# Substitutions in a minibinder against a COQ10 START domain protein

The target is Coenzyme Q-binding protein COQ10 START domain-containing protein.

Target sequence: MPTIRRSALVEHSAARMFDLVNDVQAYPRRFRWCSDARILEQGEDRLVARLDLGLGSFSTWFQTENTLQRPHSIDMQLREGPFKQLHGRWEFHALAEDACKVTLTLDFEPSSRLLGPALAIGFQGLADRMVNDFVRVADEG

Starting binder sequence: MIEEEIREAIEKFPEFEPELERLFEKPKAAGNEEGKRALLDFILDALDGKIRLAKGKKRNLISSRNN

All structures and outcomes here are computed predictions, not laboratory measurements.

## Round 1

Binder Ser63, on the second strand, rests against target Ser7 and hydrogen-bonds with it and Arg6. What does S63G do?

Predicted affinity increases, and this becomes the working design. Gly63 keeps the backbone hydrogen bonds and gives up the side-chain contacts. The hydroxyl seems dispensable, though the contacts do not explain the gain.

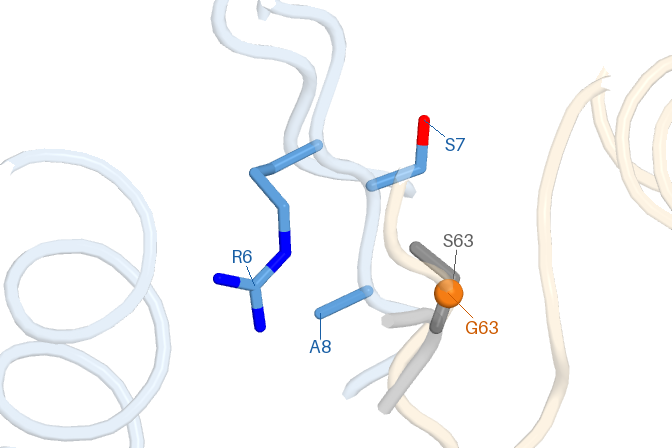
S63G beside target Arg6, Ser7 and Ala8, with the old side chain gray, the new orange and target residues blue. Dashes in these pictures mark polar contacts in a single prediction; the discussion ignores those that don't recur across predictions.

## Round 2

What follows from G35R, where the binder's third helix just grazes target Ala94 and Leu95?

The variant is far inferior by the score and cannot be placed reliably on the target. There is probably too little room for arginine.

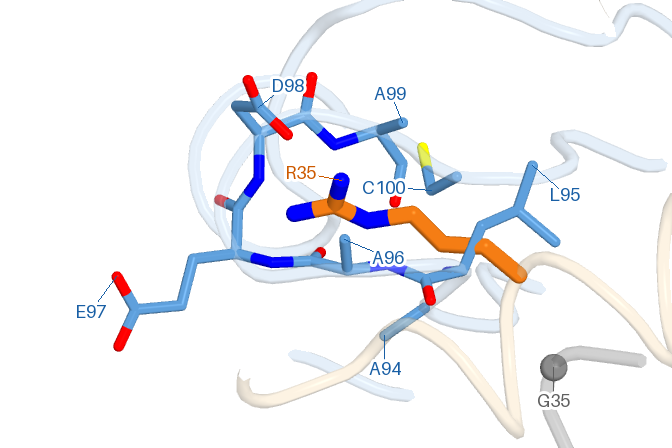
G35R overlaid on the earlier pose, with target Ala94 through Cys100.

## Round 3

In the same helix, binder Ala38 touches target His93, and its backbone hydrogen-bonds to Lys101. How does A38E fare?

Predicted affinity decreases. Glu38 contacts both residues and forms a salt bridge with Lys101, but binder Leu39 loses target Leu9. The charge pair may not repay the disturbed hydrophobic packing.

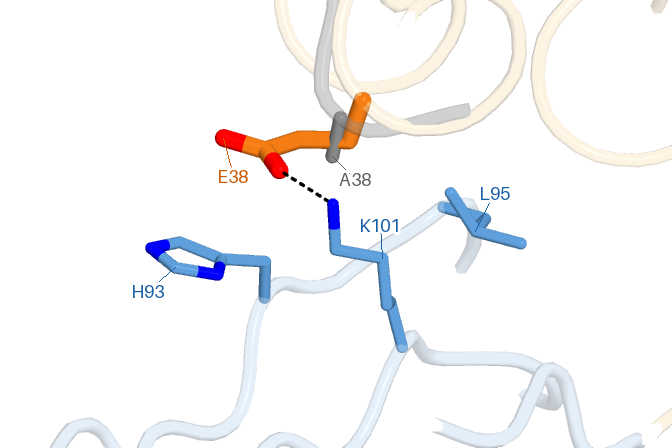
A38E with target His93, Leu95 and Lys101.

## Round 4

Binder Phe42, in the third helix, lies across target Ser7, Ala8, Leu9 and Lys101, while strand residue Ile62 brushes target Arg6 through Ala8 and Asn132. What comes of F42M with I62K?

Predicted affinity decreases sharply, and no dependable complex emerges. Losing the aromatic ring is a plausible cause, but the added charge could also matter.

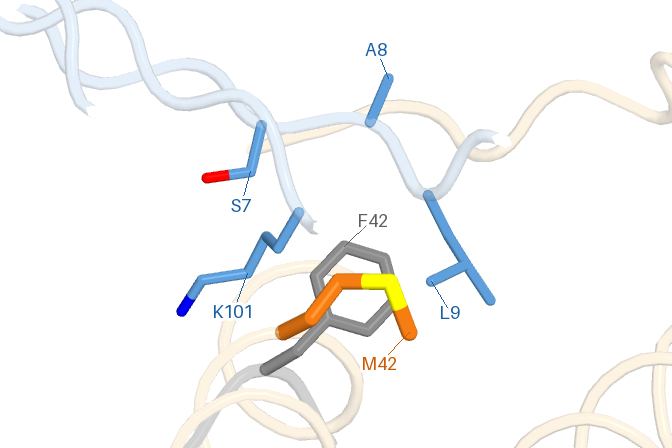
F42M with target Ser7, Ala8, Leu9 and Lys101.

## Round 5

Binder Leu20, in the second helix, skims target Leu9, and the binder's loop residue Asn32 hydrogen-bonds to the backbone of target Ala94 and Leu95. What about L20M with N32L?

The pair is far inferior by the score, leaving the binding mode uncertain. Leucine cannot make asparagine's side-chain hydrogen bonds, which may contribute, although neither substitution is tested alone.

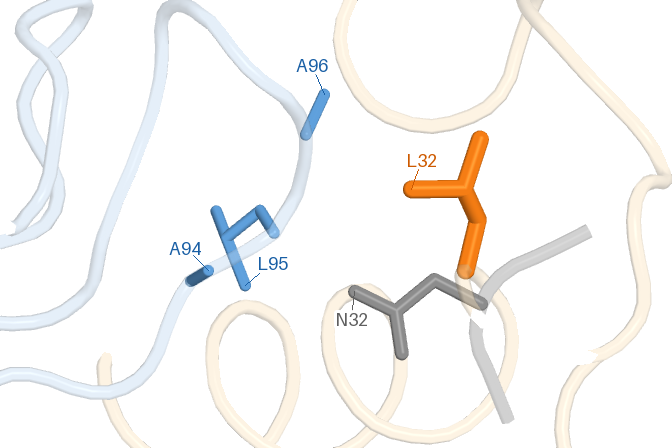
N32L overlaid on the earlier pose, with target Ala94, Leu95 and Ala96.

## Round 6

Binder Gly35 sits near target Ala94 and Leu95, and Gly63 bonds through its backbone to target Arg6 and Ser7. What do G35A and G63S do together?

Predicted affinity decreases greatly. Ala35 meets target Leu95, and Ser63 keeps only its backbone pairing with Ser7. Among other shifts, binder Lys26 trades packing against target Glu11, Asp98 and Ala99 for Ala96. Undoing Round 1 probably explains part of the loss, and the added methyl at 35 may displace the helices.

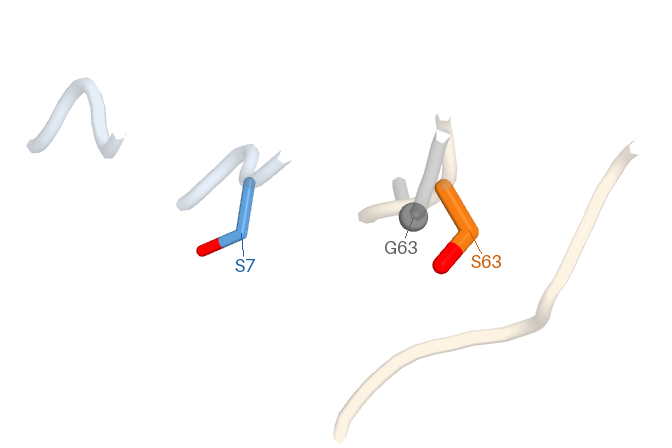
G63S with target Ser7.

## Round 7

What if G63D puts a negative charge where the binder's backbone bonds to target Arg6 and Ser7?

Predicted affinity is essentially unchanged, so Gly63 stays. Asp63 leans on Arg6 without those backbone bonds, and binder Arg65 approaches the same positive residue. Aspartate's attraction to Arg6 may offset these costs.

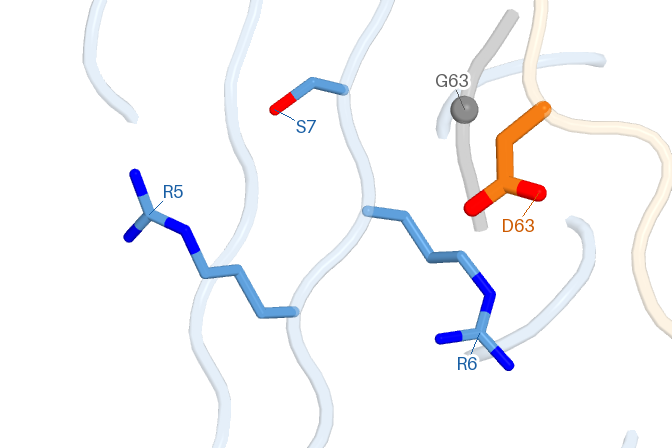
G63D with target Arg5, Arg6 and Ser7.

## Round 8

And what if G63R puts a positive charge at that same contact with target Arg6 and Ser7?

This variant is inferior by the score. Arg63 finds no stable partner, and binder Lys58 and Asn60 lose hydrogen bonds to the backbone of target Asp139 and Glu11, respectively. Repulsion from target Arg5 and Arg6 may unsettle the strand.

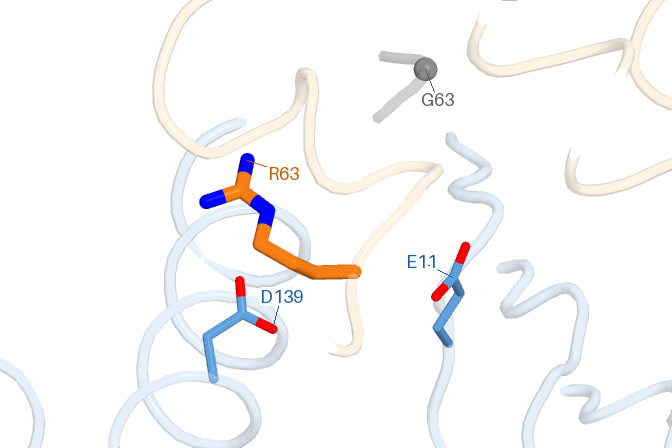
G63R with the old binder overlaid on the new pose, showing target Glu11 and Asp139.

## Round 9

Binder Arg22, in the second helix, forms a salt bridge with target Glu11, and binder Leu61 pairs backbones with target Leu9. How do R22I and L61P fare?

A large decrease in predicted affinity follows, with no trustworthy placement. Either could be responsible: isoleucine cannot form the salt bridge, and proline lacks the backbone NH used in strand pairing.

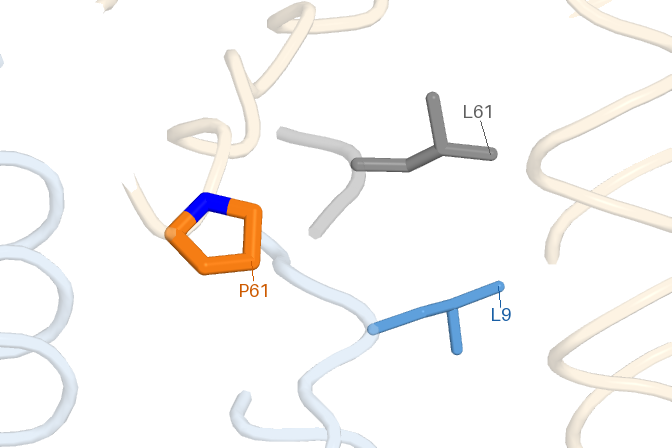
L61P overlaid on the earlier pose, with target Leu9.

## Round 10

Binder Ile62 makes only glancing contact with target Arg6, Ser7, Ala8 and Asn132. What does I62V do?

The two designs are about level by the score, and Ile62 stays. Val62 still grazes all but Arg6. Both residues are branched and suit strands, so the missing carbon apparently matters little.

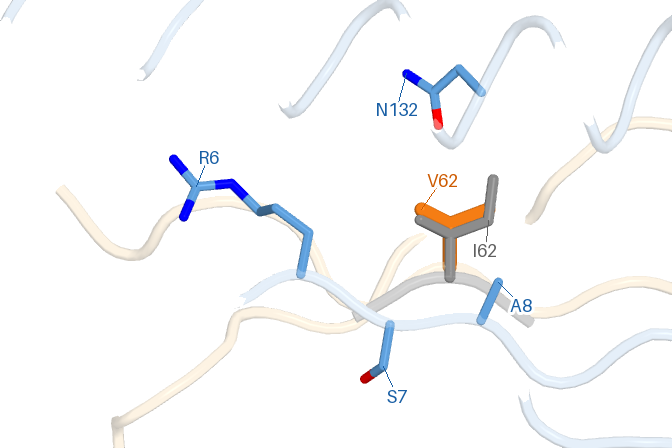
I62V with target Arg6, Ser7, Ala8 and Asn132.

## Round 11

Further along the strand, binder Ser64 rests on target Arg6. What is the effect of S64W?

Predicted affinity decreases. Trp64 still touches Arg6, but binder Leu39 and Phe42 lose contact with target Leu9 and Ala8, respectively. Accommodating the bulky ring may shift the third helix.

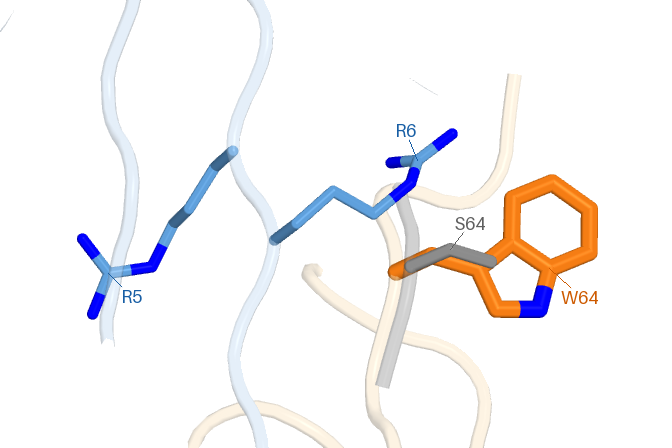
S64W with target Arg5 and Arg6.

## Round 12

Binder Phe42 covers target Ser7 through Leu9 and Lys101, and Leu61 pairs with target Leu9. What happens with F42T and L61N?

The result is far inferior by the score and has no well-defined bound position. Threonine covers less surface and asparagine is a poor strand former, so both may contribute.

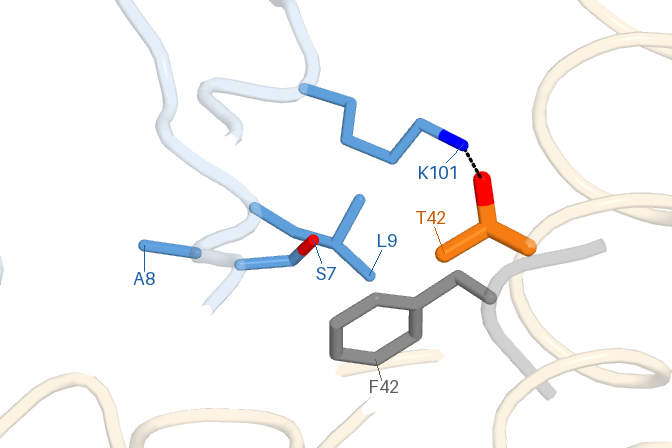
F42T with target Ser7, Ala8, Leu9 and Lys101.

## Round 13

Binder Asp45, in the third helix, forms a salt bridge with target Arg5. What if D45N accompanies L61F, at the backbone pairing with target Leu9?

Predicted affinity decreases steeply, and the modelled complex is unreliable. Neutralizing Asp45 removes a charge pair and phenylalanine might crowd the strand, but their effects cannot be separated.

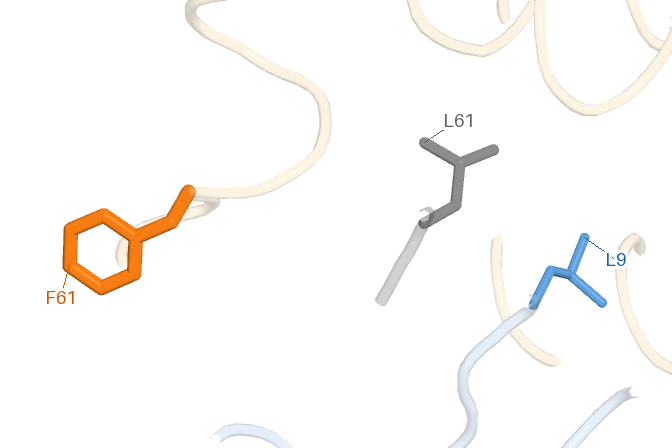
L61F overlaid on the earlier pose, with target Leu9.

## Round 14

How does the binder respond to F42D and L61H, replacing the ring over target Ser7 through Leu9 and Lys101, and the leucine paired with Leu9?

It is far inferior by the score, with no convincing docked arrangement. Burying aspartate against Leu9 is likely costly, though histidine may share the blame.

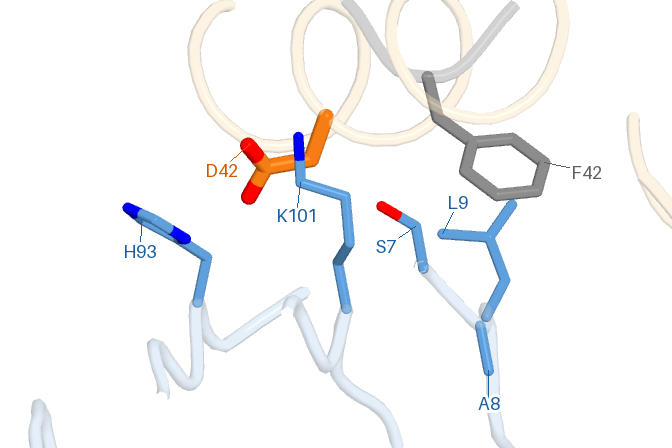
F42D overlaid on the earlier pose, with target Ser7 through Leu9, His93 and Lys101.

## Round 15

Binder Arg22 pairs with target Glu11, and binder Asn32 bonds to the backbone of target Ala94 and Leu95. What do R22H and N32M bring?

Predicted affinity decreases markedly, and the binder's placement is unresolved. Histidine is short and mostly neutral, while methionine lacks an amide, so both polar attachments are probably weakened.

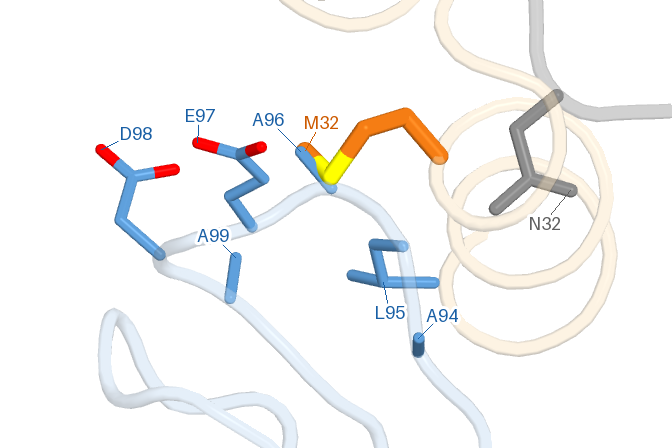
N32M overlaid on the earlier pose, with target Ala94 through Ala99.

## Round 16

Binder Lys57, on the first strand, scarcely reaches target Asp139, while Ser64 lies against target Arg6. What results from K57S with S64T?

The pair is superior by the score and enters the working design. Ser57 hydrogen-bonds to Asp139, Thr64 lightly touches target Arg6 and Asp128, and binder Arg65 now packs against Arg6. The new hydrogen bond or the rearranged strand end could explain the gain, as neither substitution is isolated.

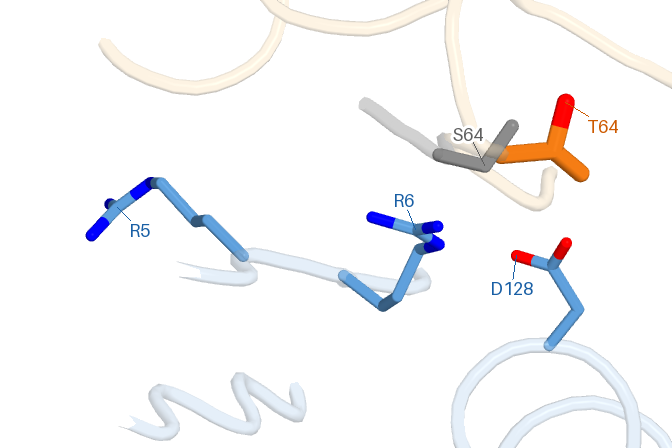
S64T with target Arg5, Arg6 and Asp128.

## What does this target want from a binder?

The best design carries K57S, S63G and S64T. It is far superior to the start by the score, and its interface is confidently predicted.

Final binder sequence: MIEEEIREAIEKFPEFEPELERLFEKPKAAGNEEGKRALLDFILDALDGKIRLAKGSKRNLIGTRNN

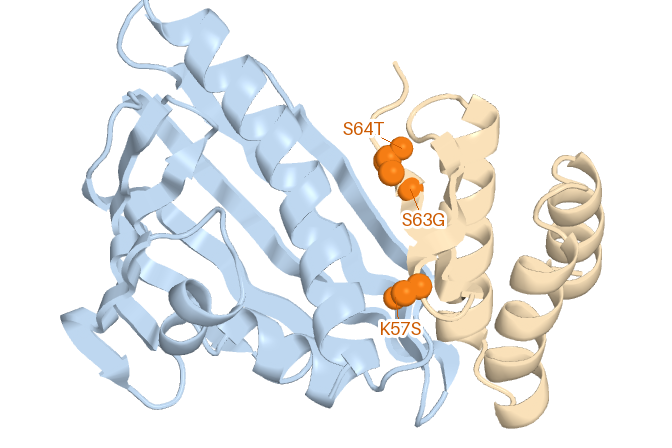
The final complex, with the target pale blue, the binder pale orange and side chains that differ from the start as orange spheres.

The predictions favor a binder strand whose positions 61 and 63 pair backbones with target Leu9 and Ser7. They favor glycine at 63 over serine or arginine, with aspartate about equal, and accept isoleucine or valine at 62. Serine at 57, bonding to target Asp139, is favored together with threonine at 64. Binder Asn60 also bonds to Asp139 but is never varied.

Elsewhere, the favored binder keeps aromatic Phe42 over target Ser7 through Leu9, the Asn32 amide against the backbone of target Ala94 and Leu95, and charged Arg22 and Asp45 opposite target Glu11 and Arg5. These binder residues, like Leu61, change only in pairs, so their individual importance is inferred.

The predictions also favor keeping binder Gly35 and Ala38 small, and avoiding arginine at 35 or 63, glutamate at 38, tryptophan at 64 and, probably, residues that disrupt the strand at 61.